The target is the CRISPR-associated endoribonuclease Cas2, or possibly one domain of it. The site is a helical surface, together with the loop that follows one of its helices, and the binder is a nanobody. All structures here are model-generated, and all binding effects are predicted by scoring them, not measured.

The target sequence is MYIILVYDIQVERVAKVCKYLRQHLNWIQNSVFEGQLTKAQFARVKSGLAALTDPEKDSIIIYQLRDARWMNKEVMGVDKNPATNLL

The starting nanobody is EVQLVESGGGLVQAGGSLRLSCVASGIDFSGTAMAWYRQPPGNERDWVATIYDDLTGYADSVKGRFTVSRDNAKNTLYLQMNSLEPEDTATYYCWDNDSNIWGQGTLVTVSS

Folding the sequences together gives this model.
């Protein structure tokens, strides 16, 4: 499955969350990660995020796609992660 | 069937310590995130702490005083509570993220 993850996390936790997400997904720009995950990998990412975030103060929105080729991605302005667009 | 059973609650004076336990059955204990929540009298349920593998997170109000841990061999989640304050008085619940199942709760009362 292809994952697009967007978050709004308080400053005291955001660095640790970002470090965790970089181990599993591709950083696209501030607060945006995406990448291909298996079911097992996605379950592990969600469980780790539950441990690193405050469910009463932080927000994470996850979009799941069956196939990345069904995603029409358009970048306006600076492409902060051009390597992800080539993969 | 998933079951979570909390224990270790009781009456303790301010500044004291307690250790809560949550015994789990019917889940893949090592493969789930587990959490402690608490419900103060007459209030909503508040998040306290979460553990997944070696990752832990704490509510700001308990950071430095509470420690969440687990023993996978015993299917048991723990909450070590130190430097307890009257504001920590609540029913404490254990929660399993994968099943979204709650325990019955254990009452902690902290007196002045």
């Amino acid at each position: 499955m292809y994952i697009i993850l967007v978050y709004d996390i308080q400053v005291e936790r955001v660095a640790k969350v970002c470090k965790y997400l970089r181990q599993h997904l591709n950083w696209i720009q501030n607060s945006v990660f995406e990448g291909q995950l298996t079911k097992a990998q996605f379950a592990r990412v969600k469980s780790g995020l539950a441990a690193l975030t405050d469910p009463e103060k932080d927000s994470i929105i996850i979009y799941q796609l069956r196939d990345a080729r069904w995603m029409n991605k358009e970048v306006m302005g600076v492409d902060k992660n051009p390597a992800t667009n080539l993969l | 069937e998933v079951q979570l059973v909390e224990s270790g609650g009781g009456l303790v004076q301010a500044g004291g310590s307690l250790r809560l336990s949550c015994v789990a059955s019917g889940i893949d204990f090592s493969g789930t995130a587990m959490a402690w929540y608490r419900q103060p009298p007459g209030n909503e349920r508040d998040w306290v702490a979460t553990i997944y593998d070696d990752l832990t997170g704490y509510a700001d109000s308990v950071k430095g005083r509470f420690t969440v841990s687990r023993d996978n061999a015993k299917n048991t989640l723990y909450l070590q509570m130190n430097s307890l304050e009257p504001e920590d008085t609540a029913t404490y619940y254990c929660w399993d993220n994968d099943s979204n199942i709650w325990g019955q709760g254990t009452l902690v009362t902290v007196s002045s």

Numbering runs sequentially along each chain, with no antibody scheme. The target helix presents small residues, Ser47, Gly48, Ala50 and Ala51, flanked by Arg44, Lys46, Leu52 and, from another helix, Tyr20. The nanobody covers this patch with Ala33 from CDR1 and Thr50, Tyr52, Leu55 and Gly57 from CDR2. Its framework meets the target loop, Trp47 lying against Asp54 and Pro55, and Asp60 pairing with Lys57. This design is the first incumbent, the running best on which each variant is built and against which it is judged.

The first variant changes alanine 33 to valine, tyrosine 52 to histidine and threonine 56 to isoleucine, and it scores below the incumbent. Ala33 and Tyr52 both rested on target Ser47, Tyr52 also covered Gly48, and Thr56 only grazed Ala51. The model cannot place the variant reliably, so there are no new contacts to say which change is responsible.

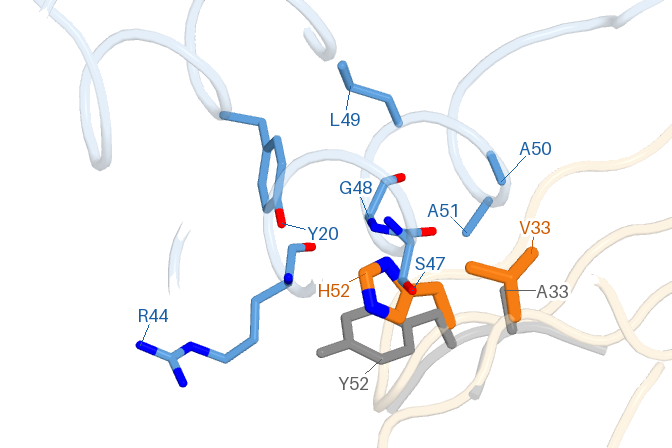
Tyrosine 52 to histidine and alanine 33 to valine near target Ser47 and Gly48, overlaid on the incumbent's pose, with old side chains gray, new ones orange and target residues blue. Dashes in these pictures mark polar contacts in a single prediction; some don't hold up in repeat predictions, and the text doesn't count them.

With alanine 33 to leucine alone, predicted binding is weaker. The alanine sat directly against target Ser47, and with leucine no dependable pose emerges. I infer that there is little room here, which would also fit the valine result.

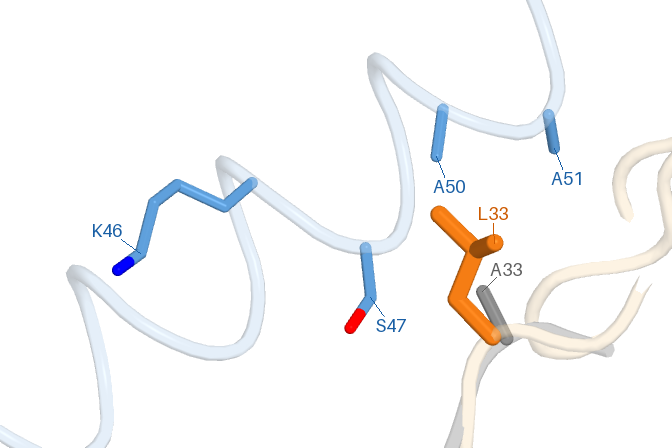
Alanine 33 to leucine, overlaid on the incumbent's pose beside target Lys46, Ser47, Ala50 and Ala51.

Changing glycine 57 to lysine makes the modelled interface deteriorate. This CDR2 glycine formed a backbone-to-backbone hydrogen bond with target Ala51, whereas the lysine variant has no well-defined placement. A long, charged side chain may be hard to accommodate where the two backbones come so close.

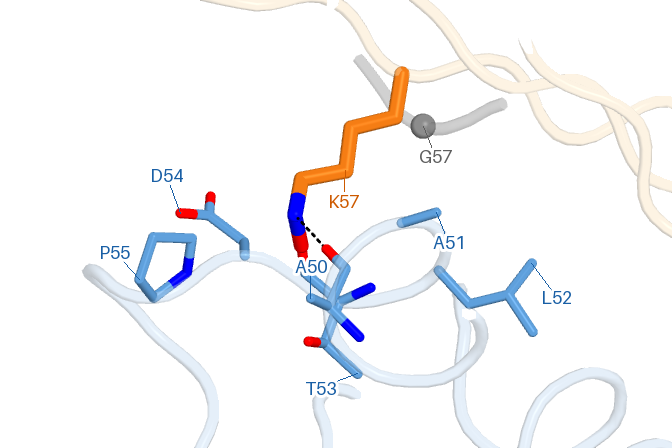
Glycine 57 to lysine, with target residues Ala50 through Pro55.

Next come tyrosine 52 to phenylalanine and aspartate 53 to glutamate, and the pair scores above the incumbent. Phe52 keeps the ring over target Ser47 and Gly48 and also touches Arg44. Asp53 had no consistent partner, but Glu53, one methylene longer, forms a salt bridge with Arg44. Either change could account for the gain, and both are carried forward in the new incumbent.

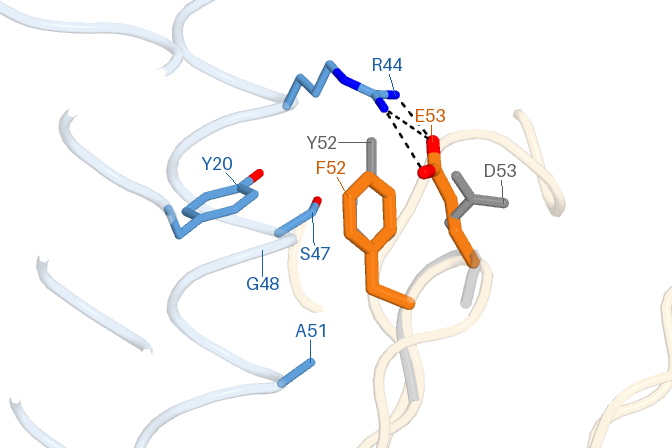
Tyrosine 52 to phenylalanine and aspartate 53 to glutamate, with target Arg44, Ser47 and Gly48.

Threonine 56 to leucine with aspartate 98 to serine leaves predicted binding about the same. Leu56 skims target Ala51 just as the threonine did, and in CDR3, Ser98 gives up the aspartate's faint contact with Ser47. Neither exchange seems to alter much at the interface, and the incumbent stays.

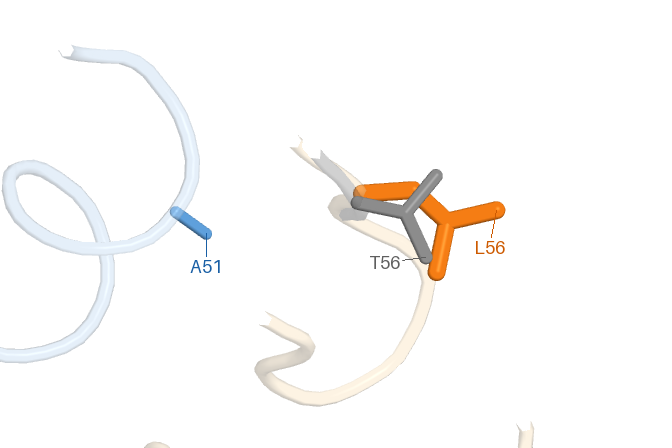
Threonine 56 to leucine, beside target Ala51.

Glycine 57 to threonine scores level with the incumbent. Where glycine made a backbone-to-backbone hydrogen bond with target Ala51, threonine still hydrogen-bonds to that residue's backbone. The position evidently tolerates a compact side chain, though this change is not kept here.

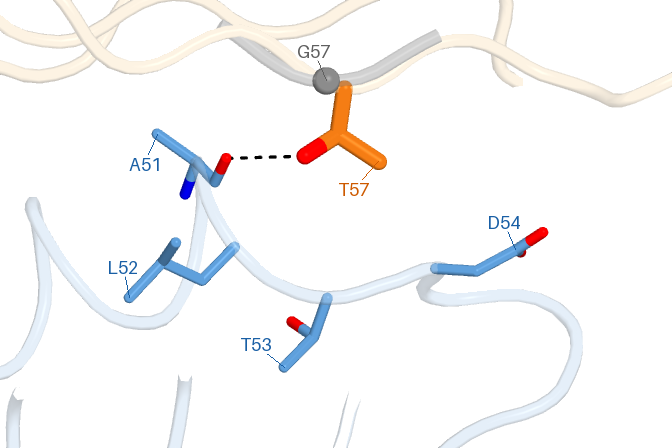
Glycine 57 to threonine, with target Ala51, Leu52, Thr53 and Asp54.

When threonine 56 to leucine, glycine 57 to aspartate and asparagine 97 to isoleucine are combined, the modelled interface deteriorates sharply. The bond from Gly57 to target Ala51 and the light contacts of Asn97 with Lys46, Ser47 and Ala50 give way to an unresolved arrangement. Leu56 was tolerated earlier, so suspicion falls on the other changes, which this variant cannot separate.

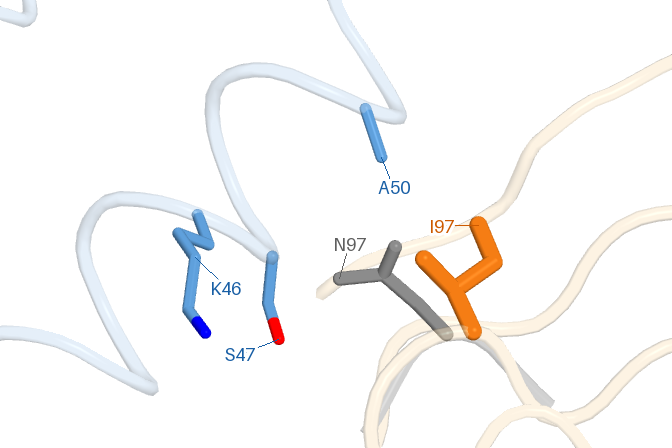
Asparagine 97 to isoleucine, overlaid on the incumbent's pose near target Lys46, Ser47 and Ala50.

Aspartate 98 to asparagine gives stronger predicted binding. Both side chains merely brush target Ser47, so the contacts do not explain the gain. The amide keeps the shape, drops the charge and can donate a hydrogen bond, but neutrality is unlikely to be the whole answer, since the variant with Ser98 gained nothing. Asn98 joins the incumbent.

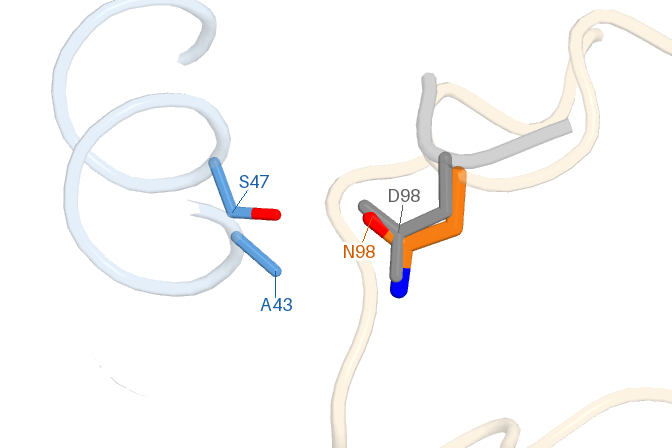
Aspartate 98 to asparagine, with target Ala43 and Ser47.

Taking that same position from asparagine 98 to leucine makes no real difference to predicted binding. The nanobody, however, adopts another pose, with Leu98 against target Gln23 instead of near Ser47. The tie therefore says little about how leucine suits the original site, and Asn98 stays.

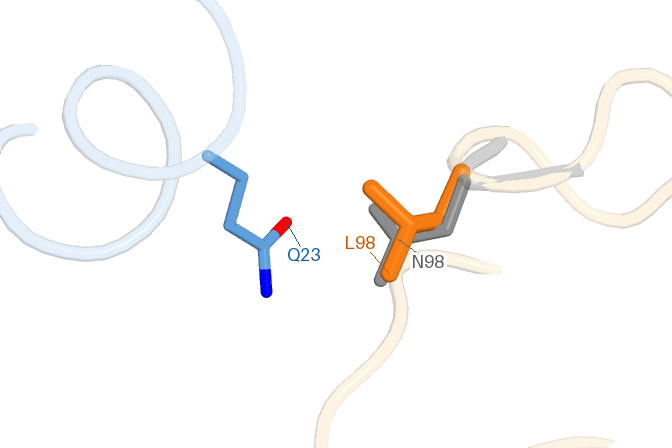
Asparagine 98 to leucine beside target Gln23, with the incumbent overlaid on the variant's pose.

A variant with leucine 55 to isoleucine and glycine 57 to aspartate scores far below the incumbent. Leu55 had nestled among target Tyr20, Gly48 and Leu52, next to the Gly57 bond to Ala51, and now the model finds no convincing fit. Isoleucine's branching near the backbone may suit that patch poorly, or Asp57 may be uncomfortable near target Asp54. Aspartate has now appeared twice in steep losses, though never alone.

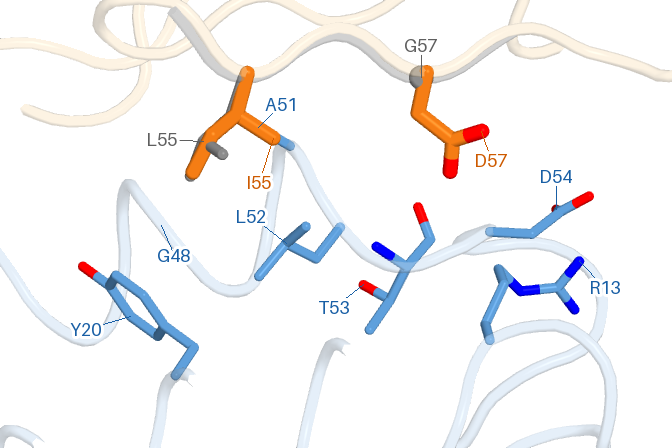
Leucine 55 to isoleucine and glycine 57 to aspartate, overlaid on the incumbent's pose near target Tyr20, Ala51, Leu52 and Asp54.

For leucine 55 to phenylalanine, glycine 57 to asparagine and asparagine 98 to arginine together, predicted binding is much weaker. All three enlarge residues that touched the target, at the Tyr20 patch, Ala51 and Ser47 respectively. Crowding is plausible, but without a trustworthy pose I cannot locate it.

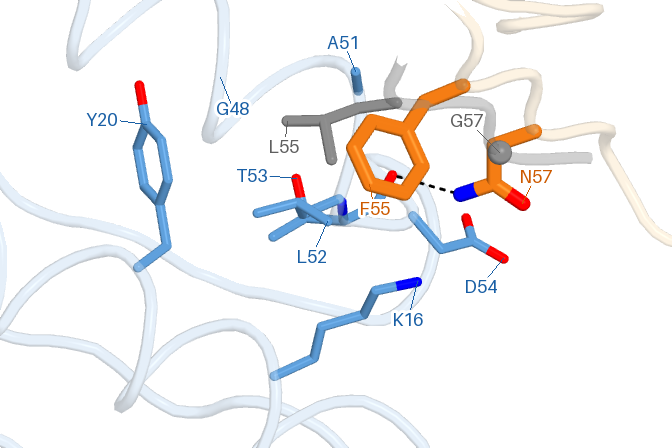
Leucine 55 to phenylalanine and glycine 57 to asparagine, with target Tyr20, Gly48, Ala51 and Leu52.

Alanine 33 to histidine, paired with glutamate 53 to tyrosine, also scores far below the incumbent. By this stage Ala33 both touches target Ser47 and shares a backbone hydrogen bond with it, while Glu53 pairs with Arg44. The variant's position is uncertain, but histidine adds bulk where leucine was already unfavorable, and tyrosine cannot form the salt bridge. Both may contribute.

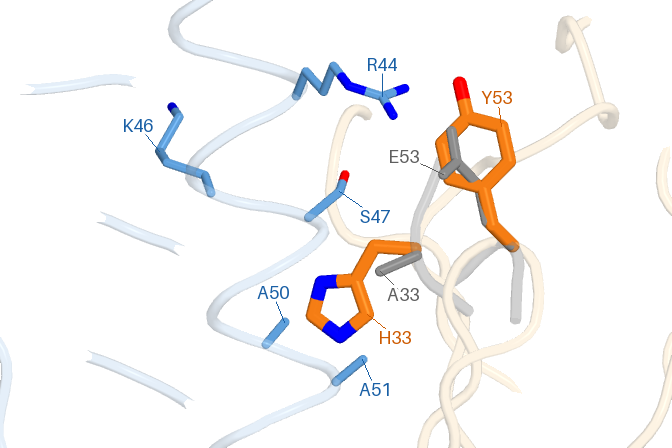
Alanine 33 to histidine and glutamate 53 to tyrosine, overlaid on the incumbent's pose near target Arg44 and Ser47.

With phenylalanine 52 to histidine as the only change, the modelled interface deteriorates markedly. The phenyl ring lay across target Arg44, Ser47 and Gly48, and the histidine variant settles into no clear pose. Glycine leaves a helix surface exposed, and a six-membered ring, whether from phenylalanine or tyrosine, probably covers it better than a smaller, more polar imidazole.

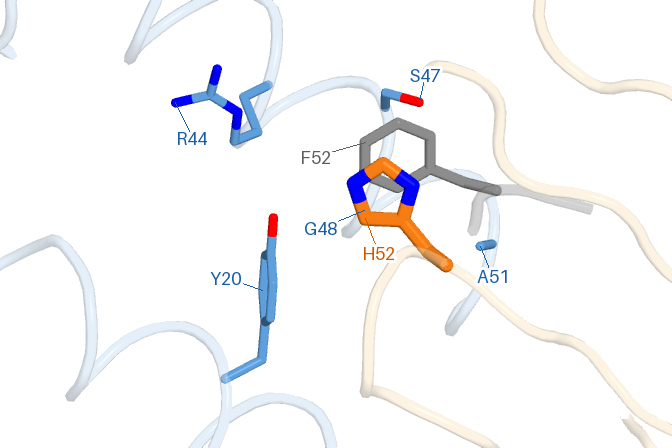
Phenylalanine 52 to histidine, with target Tyr20, Arg44, Ser47, Gly48 and Ala51.

Predicted binding is much weaker after changing asparagine 98 to proline. The asparagine's contact with target Ser47 was slight, so losing it hardly explains why the model can no longer place the nanobody. More likely, proline's constrained backbone and missing amide hydrogen disturb the short CDR3.

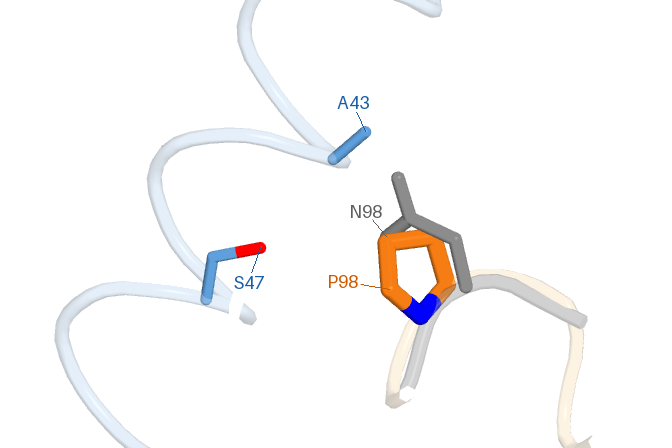
Asparagine 98 to proline, near target Ala43 and Ser47.

Threonine 50 to tryptophan with phenylalanine 52 to arginine scores well below the incumbent, by a large margin. Thr50 fitted against target Ala50 and Ala51, and Phe52 reached Arg44. No reliable pose remains, but tryptophan may be too big for that close approach, and arginine would bring a positive charge toward Arg44.

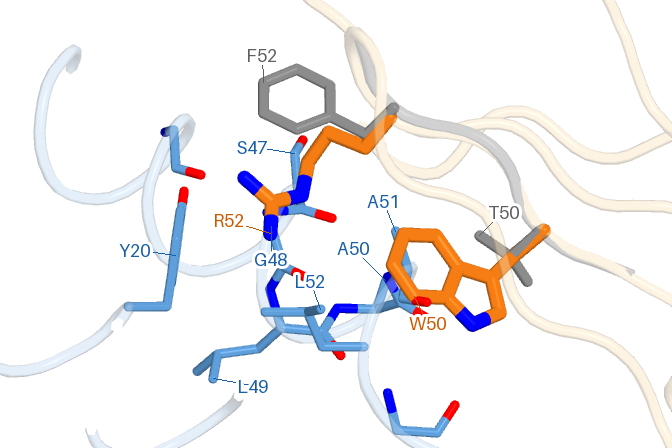
Threonine 50 to tryptophan and phenylalanine 52 to arginine, overlaid on the incumbent's pose near target Arg44, Gly48, Ala50 and Ala51.

Changing asparagine 97 to serine leaves the modelled interface rated much as before. The glancing contacts with target Lys46, Ser47 and Ala50 disappear, as does the backbone hydrogen bond between binder Ala33 and target Ser47. Apparently these interactions were adding little, and the incumbent is retained.

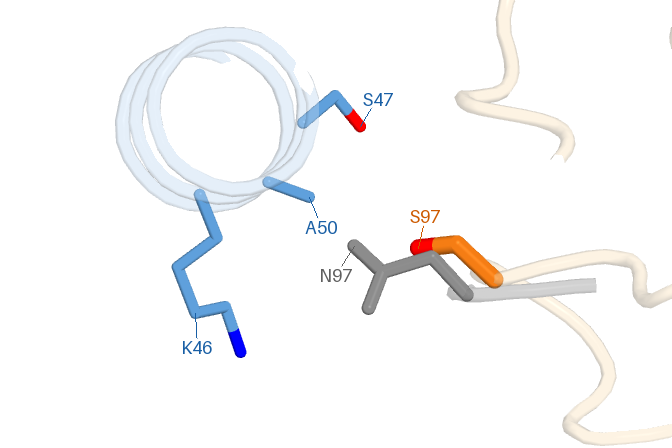
Asparagine 97 to serine, with target Lys46, Ser47 and Ala50.

Combining isoleucine 51 to phenylalanine, glutamate 53 to phenylalanine and asparagine 97 to serine makes predicted binding far weaker. Ile51 only grazed target Ala51, Glu53 supplied the salt bridge to Arg44, and the variant has no credible placement. Ser97 was neutral alone, which points toward the phenylalanines. One removes the charge pairing, while the other might distort CDR2, since position 51 usually faces into the nanobody.

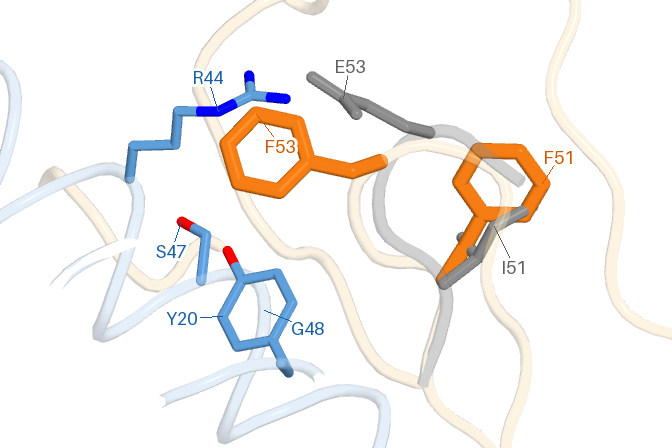
Glutamate 53 to phenylalanine and isoleucine 51 to phenylalanine, overlaid on the incumbent's pose near target Tyr20, Arg44, Ser47 and Gly48.

With glycine 57 to threonine, asparagine 97 to phenylalanine and serine 99 to asparagine, the modelled interface improves greatly. Thr57 now sits against target Ala51 and Leu52 in place of the glycine's backbone bond. Phe97 lies firmly on Lys46, Ser47 and Ala50, which asparagine only skimmed, and neighboring Asn98 gains a hydrogen bond to Ser47. Position 99 makes no lasting contact before or after.

A ring covering the alanine and the lysine's aliphatic stem is an attractive explanation, especially as Thr57 alone was neutral in an earlier background. Still, Phe97 is never tested alone, so the credit belongs to the set. All three changes enter the incumbent.

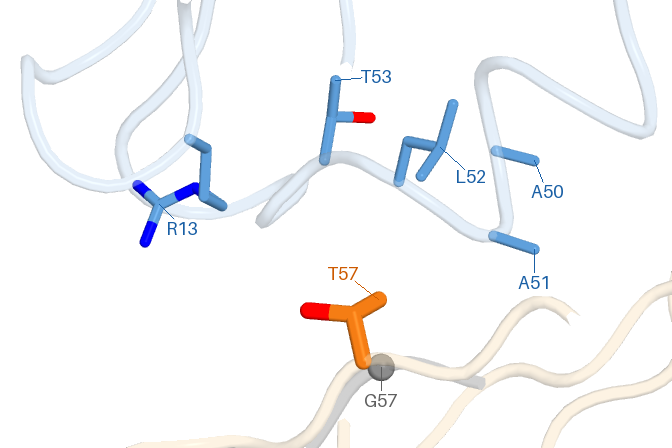
Glycine 57 to threonine, with target Arg13, Ala50, Ala51, Leu52 and Thr53.

Glycine 31 to arginine, threonine 50 to alanine and phenylalanine 52 to valine together score far below this incumbent. The pose shifts. Gly31 had just reached target Ser47, whereas Arg31 presses against the like-charged Arg44. Binder Ala50 keeps only a trace of contact with Ala51, and Val52 moves to Tyr20, Gly48 and Leu52.

Elsewhere, Glu53 picks up target Tyr20 and His24, and Leu55 meets Lys19, but Ala33 loses its hydrogen bond to Ser47 and Trp47 leaves Asp54. Repulsion and reduced coverage of the helix probably outweigh the new contacts.

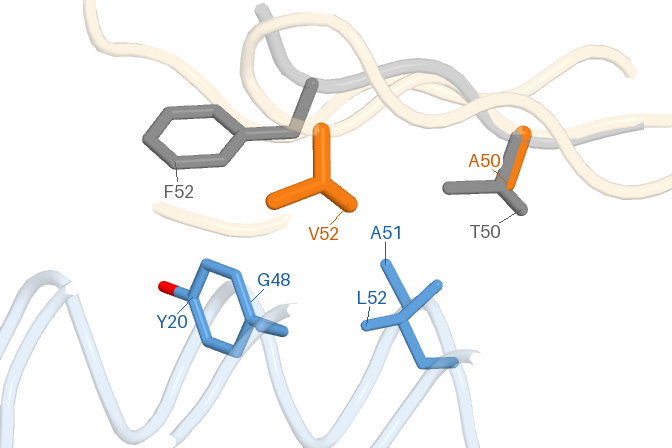
Phenylalanine 52 to valine and threonine 50 to alanine near target Tyr20, Gly48, Ala51 and Leu52, with the incumbent overlaid on the variant's pose.

The best design overall therefore carries Phe52, Glu53, Thr57, Phe97, Asn98 and Asn99. Its predicted binding is much stronger than that of the starting nanobody, although confidence in the modelled interface is only moderate.

Its sequence is EVQLVESGGGLVQAGGSLRLSCVASGIDFSGTAMAWYRQPPGNERDWVATIFEDLTTYADSVKGRFTVSRDNAKNTLYLQMNSLEPEDTATYYCWDFNNNIWGQGTLVTVSS

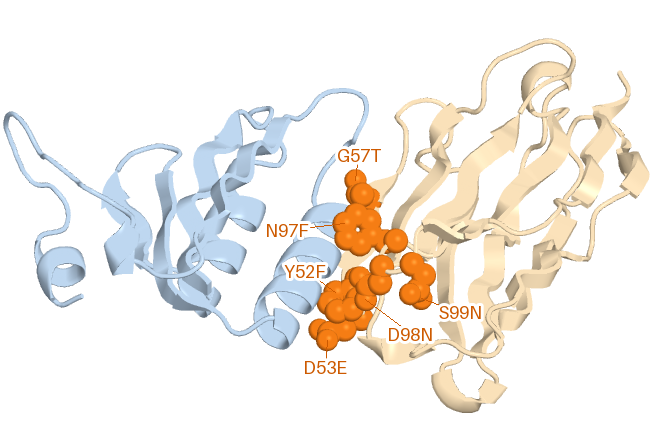
The whole final complex, with the target pale blue, the binder pale orange and the side chains that differ from the start as orange spheres.

For this target, the predictions favor close, largely nonpolar coverage of the helix from Lys46 to Leu52, with polar partners at its edges. On the binder, that means a small alanine at 33, phenylalanine at 52 over target Ser47 and Gly48, and glutamate at 53 to reach Arg44. Thr50 against the target's alanines and Leu55 against Tyr20 and Leu52 are worth preserving, though neither was changed alone. Position 57 accepts glycine or threonine. In CDR3, the favored arrangement is Phe97 over target Lys46 and Ala50, with Asn98 beside Ser47, bearing in mind that Phe97 arrived with Thr57 and Asn99. Framework Trp47 and Asp60 hold the target loop in the model, while the like-charge approaches of binder Asp46 to Glu56 and binder Lys63 to Arg13 remain untested.

The clearest things to avoid are leucine at 33, histidine at 52, lysine at 57 and proline at 98, each of which weakens predicted binding by itself. On the less certain evidence of combined changes, the predictions also disfavor other enlargements at 33, a bulky residue at 50, aspartate at 57, an aromatic in place of Glu53, and positive charge facing target Arg44.